# Changing a minibinder for type III pantothenate kinase

Our target was type III pantothenate kinase from *Thermus thermophilus*.

Target sequence: MLLAVDIGNTSTALGLFSGEELIAHFRIHTDRMRMESEYRVILKNLFALEDLPPPKAALLASVVPPVEREMKRAIERLFGVEARVVEAADTGLEVLIDNPREAGADRLVNAVGALAYPSPTGRYIVVDFGTATTFDLVEAPNRYLGGAIAIGPQTAADALAQRTAKLPRIDLTPPKAAVGKNTLEALRSGLVLGYAALVEGMVRRFKEEAGEALVIATGGFAETLRPLCPCFDVVDEDLTLKGLLRIHLERG

Starting minibinder: MKKSKEDVDFVIELLETSPDAYDEFFMISAEIMAKTKTEEEYARLFKQEMKKFLKRQRALKAAR

Folding the sequences together gives this model.
Amino acid sequence: MLLAVDIGNTSTALGLFSGEELIAHFRIHTDRMRMESEYRVILKNLFALEDLPPPKAALLASVVPPVEREMKRAIERLFGVEARVVEAADTGLEVLIDNPREAGADRLVNAVGALAYPSPTGRYIVVDFGTATTFDLVEAPNRYLGGAIAIGPQTAADALAQRTAKLPRIDLTPPKAAVGKNTLEALRSGLVLGYAALVEGMVRRFKEEAGEALVIATGGFAETLRPLCPCFDVVDEDLTLKGLLRIHLERG
Amino acid sequence: MKKSKEDVDFVIELLETSPDAYDEFFMISAEIMAKTKTEEEYARLFKQEMKKFLKRQRALKAAR
Repeated sequence: MLLAVDIGNTSTALGLFSGEELIAHFRIHTDRMRMESEYRVILKNLFALEDLPPPKAALLASVVPPVEREMKRAIERLFGVEARVVEAADTGLEVLIDNPREAGADRLVNAVGALAYPSPTGRYIVVDFGTATTFDLVEAPNRYLGGAIAIGPQTAADALAQRTAKLPRIDLTPPKAAVGKNTLEALRSGLVLGYAALVEGMVRRFKEEAGEALVIATGGFAETLRPLCPCFDVVDEDLTLKGLLRIHLERG
Repeated sequence: MKKSKEDVDFVIELLETSPDAYDEFFMISAEIMAKTKTEEEYARLFKQEMKKFLKRQRALKAAR
């Protein structure tokens, strides 16, 4: 029984694995002000509501040190297990960028998750929609080749709302047409259809440099974009959690 | 799975959108901890109190 935790800048995902089966999944907002005792109560109560067994191990991927510290302590105190934070060395990847220390653990864990999928060419492009959208080039059996970082779709929407007093808050639902006939339609067009075009263009550029690759999309916006992004071969919202599982299984 | 998953999703929504619900959630937890001695007793009473809490919160949402 593994508790896998992905601490992102905006949301934190938690998955409980029985063997290879994900038997529970929680997604909460990443709150930098929340203390260990709050996480402990939240976890205790979510587990109680779902009648979940306690984990025997815990593994974290994190890009937010204050949340990482509080969450690690909460897990250890609540369940009496060691909660390890994944480092690049734990992934078994050959990190082939100018400074391997710059590779975020979350991007490397995604790469481990991607390598579990069959790819005819042995190459993968991972697209992760978070606060930033990341594009990562991965090559079997264990190579991380680098990538790109773009503004995330919700981050772009929030920035527009903050920059103009006249722009309404919008959800990121696809518009009916590319040519909007009012402000709401124009915003949805640029933020949804324009973003899909950004993703397609970046994937195309990666393929032009590296050749054909299996394209795996993850993150909260991936399903919304799926109908608009024919380049996606796989959408797996649990990719990071599955990457943590693979790391755990290979150590153990 | 659907009923407990709907309850969990609503709890998370409340914790993220309602400061009053957040405070009540923690106060319920503290009150039950103070009067229970085992994890099994805690979980049982917590689930009972959470049904009442969620019923109130759903009623408040519907009345708005």

Everything said here about structures and binding comes from computational prediction, not measurement.

## 1. Lysine 47 to alanine

We began in the binder's third helix, changing lysine 47 to alanine, and predicted affinity fell sharply. The lysine had rested against target Ala48 and formed a salt bridge with target Asp51. Alanine has neither that reach nor that charge, and the candidate could not be placed reliably on the target. The starting design remained our template.

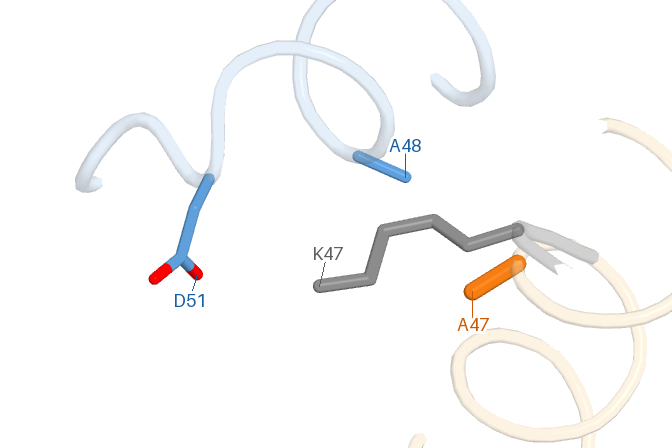
Lysine 47 to alanine near target Ala48 and Asp51, with the old side chain gray, the new one orange and target residues blue. These views use one predicted model apiece and draw its polar contacts as dashes; a bond that most other predictions lack is treated as absent in the text.

## 2. Phenylalanine 26 to tyrosine, glutamate 39 to aspartate

This candidate changed phenylalanine 26 to tyrosine and glutamate 39 to aspartate, and it came out far behind in the prediction. In the third helix, binder Asp39 kept the salt bridge to target Lys44. In the second, Phe26 had nestled against target Glu38, Val41 and Ile42, whereas tyrosine held only Val41. Binder Phe25 also lost target Ile42. Perhaps the hydroxyl suited this largely greasy patch poorly, but either change could have been responsible.

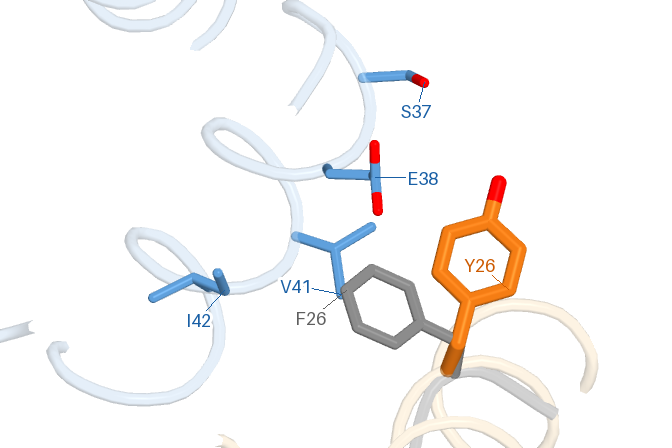
Phenylalanine 26 to tyrosine, with target Glu38, Val41 and Ile42.

## 3. Phenylalanine 26 to methionine, methionine 33 to glutamate

With phenylalanine 26 changed to methionine and methionine 33 to glutamate, predicted affinity hardly moved. The binder's flexible Met26 covered the same target residues as the ring had. Further along the second helix, Glu33 replaced packing against target Lys44 with a salt bridge. A new charge pair need not be a net gain, since both partners must give up some water. We kept the template.

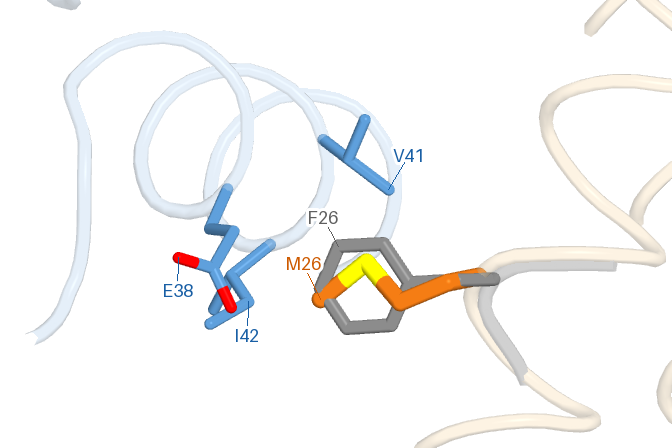
Phenylalanine 26 to methionine, with target Glu38, Val41 and Ile42.

## 4. Glutamate 16 to alanine, phenylalanine 26 to tyrosine

Next came glutamate 16 to alanine together with phenylalanine 26 to tyrosine. Predicted affinity was much lower, and no trustworthy bound arrangement emerged. From the binder's first helix, Glu16 had lain against Ile28 and His29 on a target strand and hydrogen-bonded to the His29 backbone. An alanine side chain cannot make that bond. Still, Tyr26 had now appeared in two poor candidates, so we could not single out the alanine.

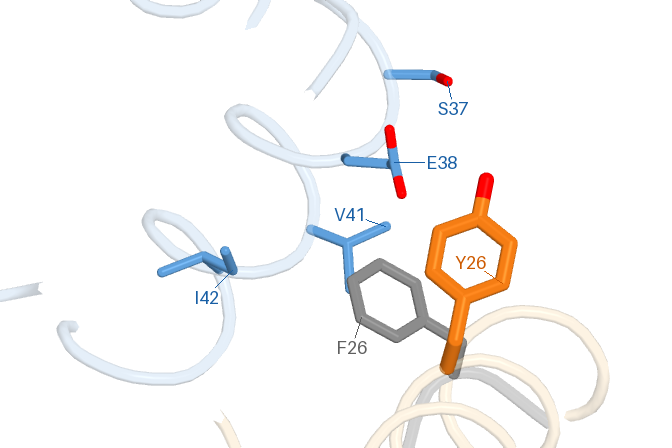
Phenylalanine 26 to tyrosine, with target Ser37, Glu38, Val41 and Ile42.

## 5. Phenylalanine 26 to methionine

On its own, phenylalanine 26 to methionine left predicted affinity about level. Methionine again lay against target Glu38, Val41 and Ile42, suggesting that this site needed nonpolar bulk without requiring a ring. The comparison also implied that binder Glu33 had made little difference in candidate 3. The template stayed.

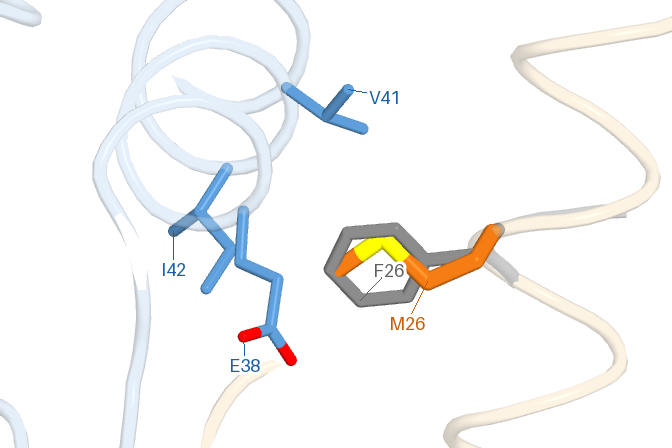
Phenylalanine 26 to methionine, beside target Glu38, Val41 and Ile42.

## 6. Tyrosine 22 to phenylalanine

Changing tyrosine 22 to phenylalanine, in the second helix, brought a steep fall in predicted affinity. Notice that only a hydroxyl was removed. The tyrosine had hydrogen-bonded to target Glu38, while phenylalanine merely leaned on it, and binder Phe25 lost touch with target Ile42. A carboxylate welcomes a hydrogen-bond donor, so the missing bond was the likely cost.

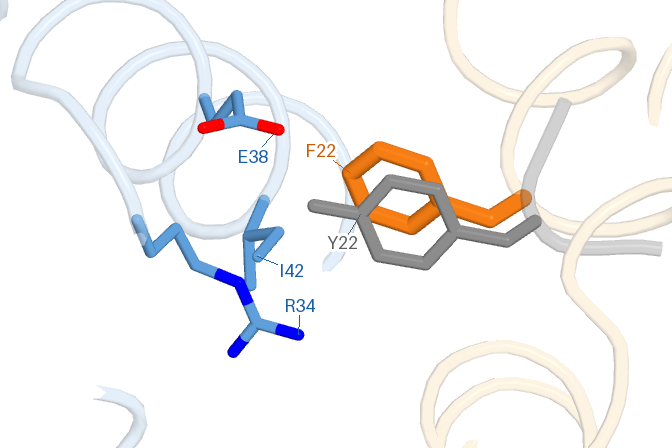
Tyrosine 22 to phenylalanine, with target Arg34, Glu38 and Ile42.

## 7. Phenylalanine 25 to tyrosine

One helical turn along, we changed phenylalanine 25 to tyrosine, and predicted affinity fell. Phenylalanine had touched target Ile42 and Asn45. Tyrosine stayed against Asn45 and added a hydrogen bond to it, but gave up Ile42. Binder Ile12 also reached target Leu46. The new contacts apparently did not make up for what was lost on this template.

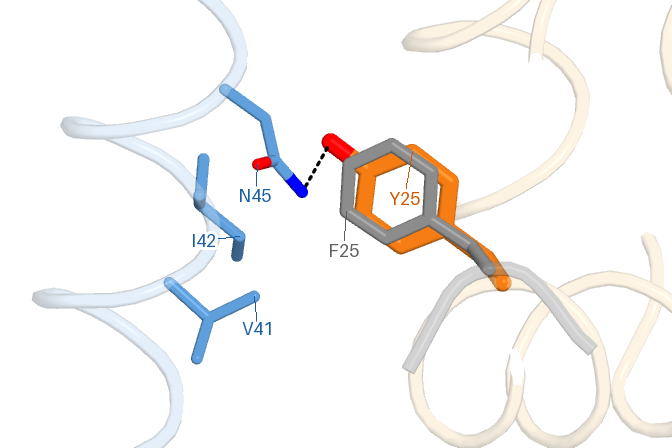
Phenylalanine 25 to tyrosine, with target Val41, Ile42 and Asn45.

## 8. Lysine 3 to phenylalanine

In the loop at the binder's N-terminus, we changed lysine 3 to phenylalanine, and predicted affinity rose. The lysine had made no lasting contact, whereas the ring settled onto target Leu49. Covering that hydrophobic side chain plausibly supplied the gain. Elsewhere, binder Ile12 picked up target Leu46, while binder Val8 left Leu49 and Phe25 left Ile42. This candidate became the template.

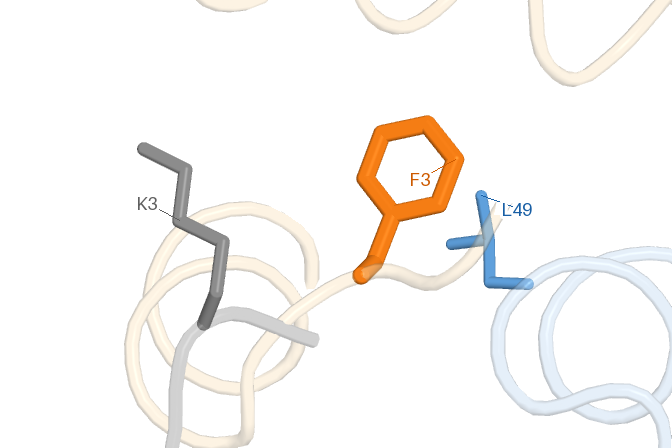
Lysine 3 to phenylalanine near target Leu49, with the old binder laid onto the new pose.

## 9. Phenylalanine 3 to tryptophan, tyrosine 42 to tryptophan

Changing both phenylalanine 3 and tyrosine 42 to tryptophan put this candidate well behind the new template in the prediction. Binder Trp3 still covered target Leu49 and added a hydrogen bond between their backbones. In the third helix, Tyr42 had touched target Lys44 and Asn45 and hydrogen-bonded to the latter. Tryptophan lay against Lys44 and Ala48 instead, without that bond. Binder Lys5 also lost its bond to the target His25 backbone, and binder Phe26 lost target Ile42. The larger rings may have shifted the fit, though we could not separate their effects.

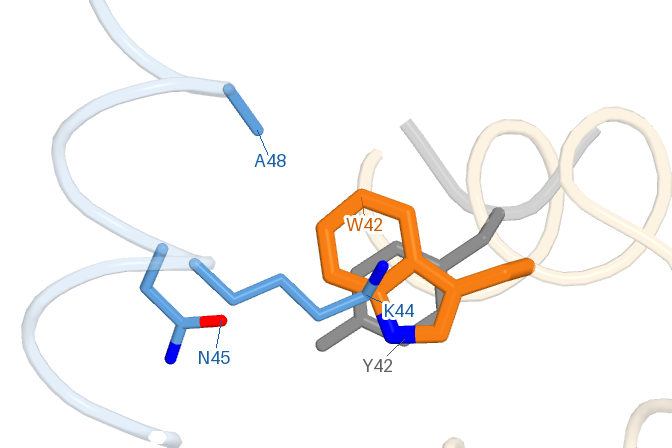
Tyrosine 42 to tryptophan, with target Lys44, Asn45 and Ala48.

## 10. Valine 11 to aspartate

Predicted affinity dropped steeply when we changed valine 11 to aspartate in the first helix. Both residues only grazed target Leu49, so the contacts did not explain the drop. A charge beside a hydrophobic surface may have been costly, or aspartate may have weakened the binder's helix.

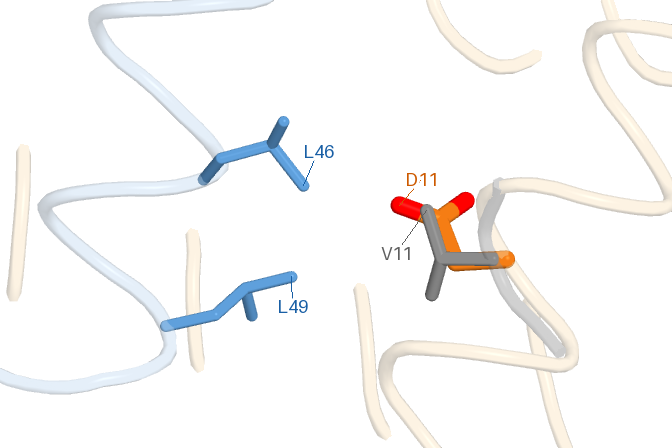
Valine 11 to aspartate, with target Leu46 and Leu49.

## 11. Glutamate 16 to aspartate, phenylalanine 26 to methionine

Here we combined glutamate 16 to aspartate with phenylalanine 26 to methionine, and predicted affinity was higher. On this template, Glu16 had touched target His29 and bonded to its backbone. The shorter aspartate kept both interactions and also met Ile28. Binder Met26 preserved the ring's contacts, and binder Leu15 gained a backbone hydrogen bond to target Arg34.

Methionine's earlier neutrality hinted that aspartate helped, perhaps by drawing the first helix closer, but it was never tested alone. Both changes joined Phe3 in the template.

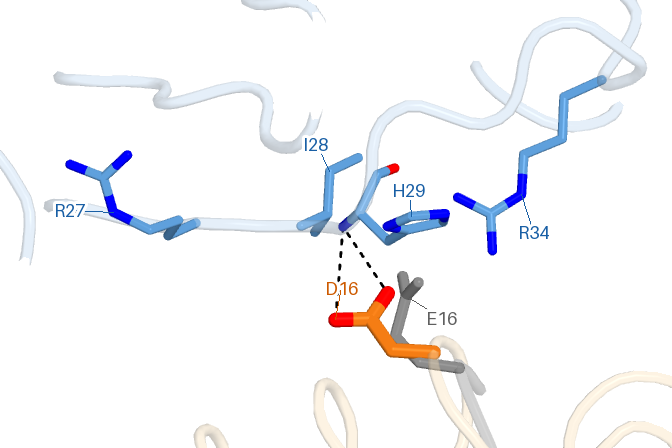
Glutamate 16 to aspartate, with target Ile28, His29 and Arg34.

## 12. Valine 11 to leucine, lysine 47 to alanine

The pairing of valine 11 to leucine and lysine 47 to alanine came out far behind in the prediction. Binder Val11 had by now settled against target Leu49, which the larger leucine only brushed. Ala47 lost the salt bridge to target Asp51, and a new hydrogen bond from binder Tyr22 to target Arg34 did not rescue the candidate. Given candidate 1, losing the lysine might have been enough, leaving leucine's own effect uncertain.

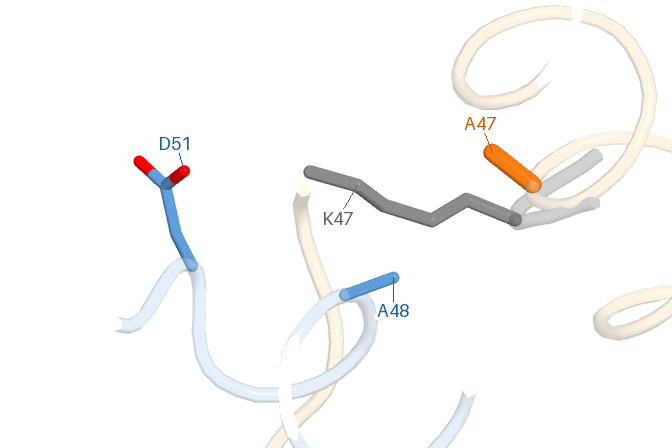
Lysine 47 to alanine, with target Ala48 and Asp51.

## 13. Phenylalanine 25 to tyrosine

We returned to phenylalanine 25 to tyrosine, and this time predicted affinity was essentially unchanged. Tyrosine again added a hydrogen bond to target Asn45, but the template's phenylalanine now had no Ile42 contact to lose. That may explain the milder result. In neither setting did the extra bond bring a net gain, and Phe25 stayed.

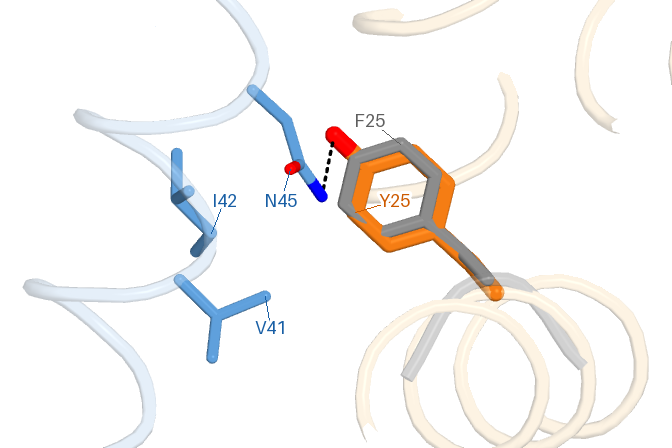
Phenylalanine 25 to tyrosine, beside target Val41, Ile42 and Asn45.

## 14. Tyrosine 22 to glutamine, phenylalanine 25 to valine

Predicted affinity was lower with tyrosine 22 changed to glutamine and phenylalanine 25 to valine. Although glutamine can donate hydrogen bonds, it did not reproduce tyrosine's bond to target Glu38, and valine scarcely reached target Asn45. Binder Met26 lost target Glu38 and Ile42, while binder Asp16 gained a salt bridge to target Arg34. Removing both rings probably loosened the second helix's fit, with each change's share unknown.

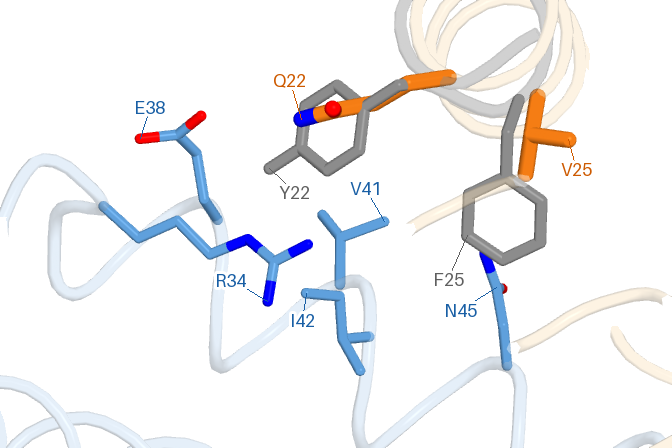
Tyrosine 22 to glutamine and phenylalanine 25 to valine, with target Arg34, Glu38 and Asn45.

## 15. Serine 29 to asparagine

Changing serine 29 to asparagine, in the second helix, made predicted affinity fall a long way. Serine had hydrogen-bonded to target Asn45. Asparagine lay against target Val41 instead, and binder Met33 lost target Lys44. Being polar was not sufficient here; the bond seemed to depend on serine's short reach.

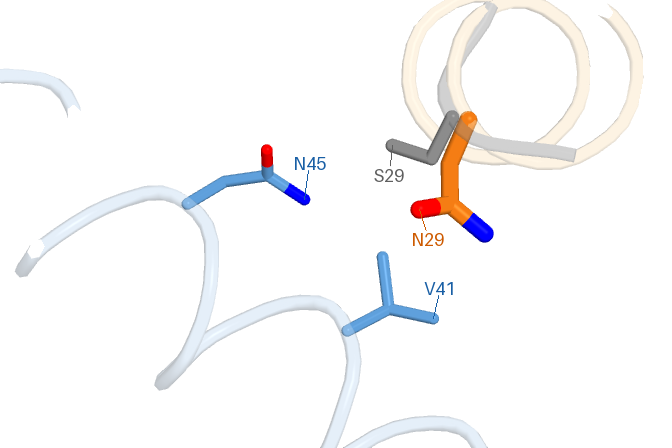
Serine 29 to asparagine, with target Val41 and Asn45.

## What the predictions favored

The best design was candidate 11, carrying lysine 3 to phenylalanine, glutamate 16 to aspartate and phenylalanine 26 to methionine. Its interface was modelled with confidence, and its predicted affinity was far higher than the starting design's.

Final minibinder: MKFSKEDVDFVIELLDTSPDAYDEFMMISAEIMAKTKTEEEYARLFKQEMKKFLKRQRALKAAR

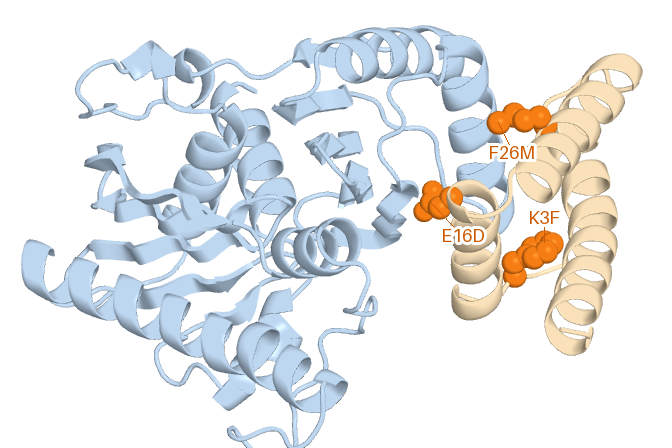
The whole final complex, with the target pale blue, the binder pale orange and the side chains that differ from the start as orange spheres.

So what did this target want? The predictions favored nonpolar cover for its hydrophobic helix face. Binder Phe3, Val11, Phe46 and Met50 gathered around target Leu49, binder Ile12 met target Phe26, Ile28 and Leu46, and either methionine or phenylalanine at binder position 26 covered target Val41 and Ile42.

They also favored polar groups of the right length: binder Tyr22 for target Glu38, small Ser29 for Asn45, positively charged Lys47 for Asp51, and an acidic residue at 16, aspartate in the best design, for the His29 backbone. Binder Tyr42 bonded to target Asn45 and Glu39 paired with Lys44, though neither was changed alone.

The clearest things to avoid in the binder were aspartate at 11, phenylalanine at 22, asparagine at 29 and alanine at 47. Tyrosine at 26 and the tryptophans at 3 and 42 were suspect, but appeared only in combinations. Overall, the predictions favored covering more hydrophobic surface while keeping the existing polar partners in place.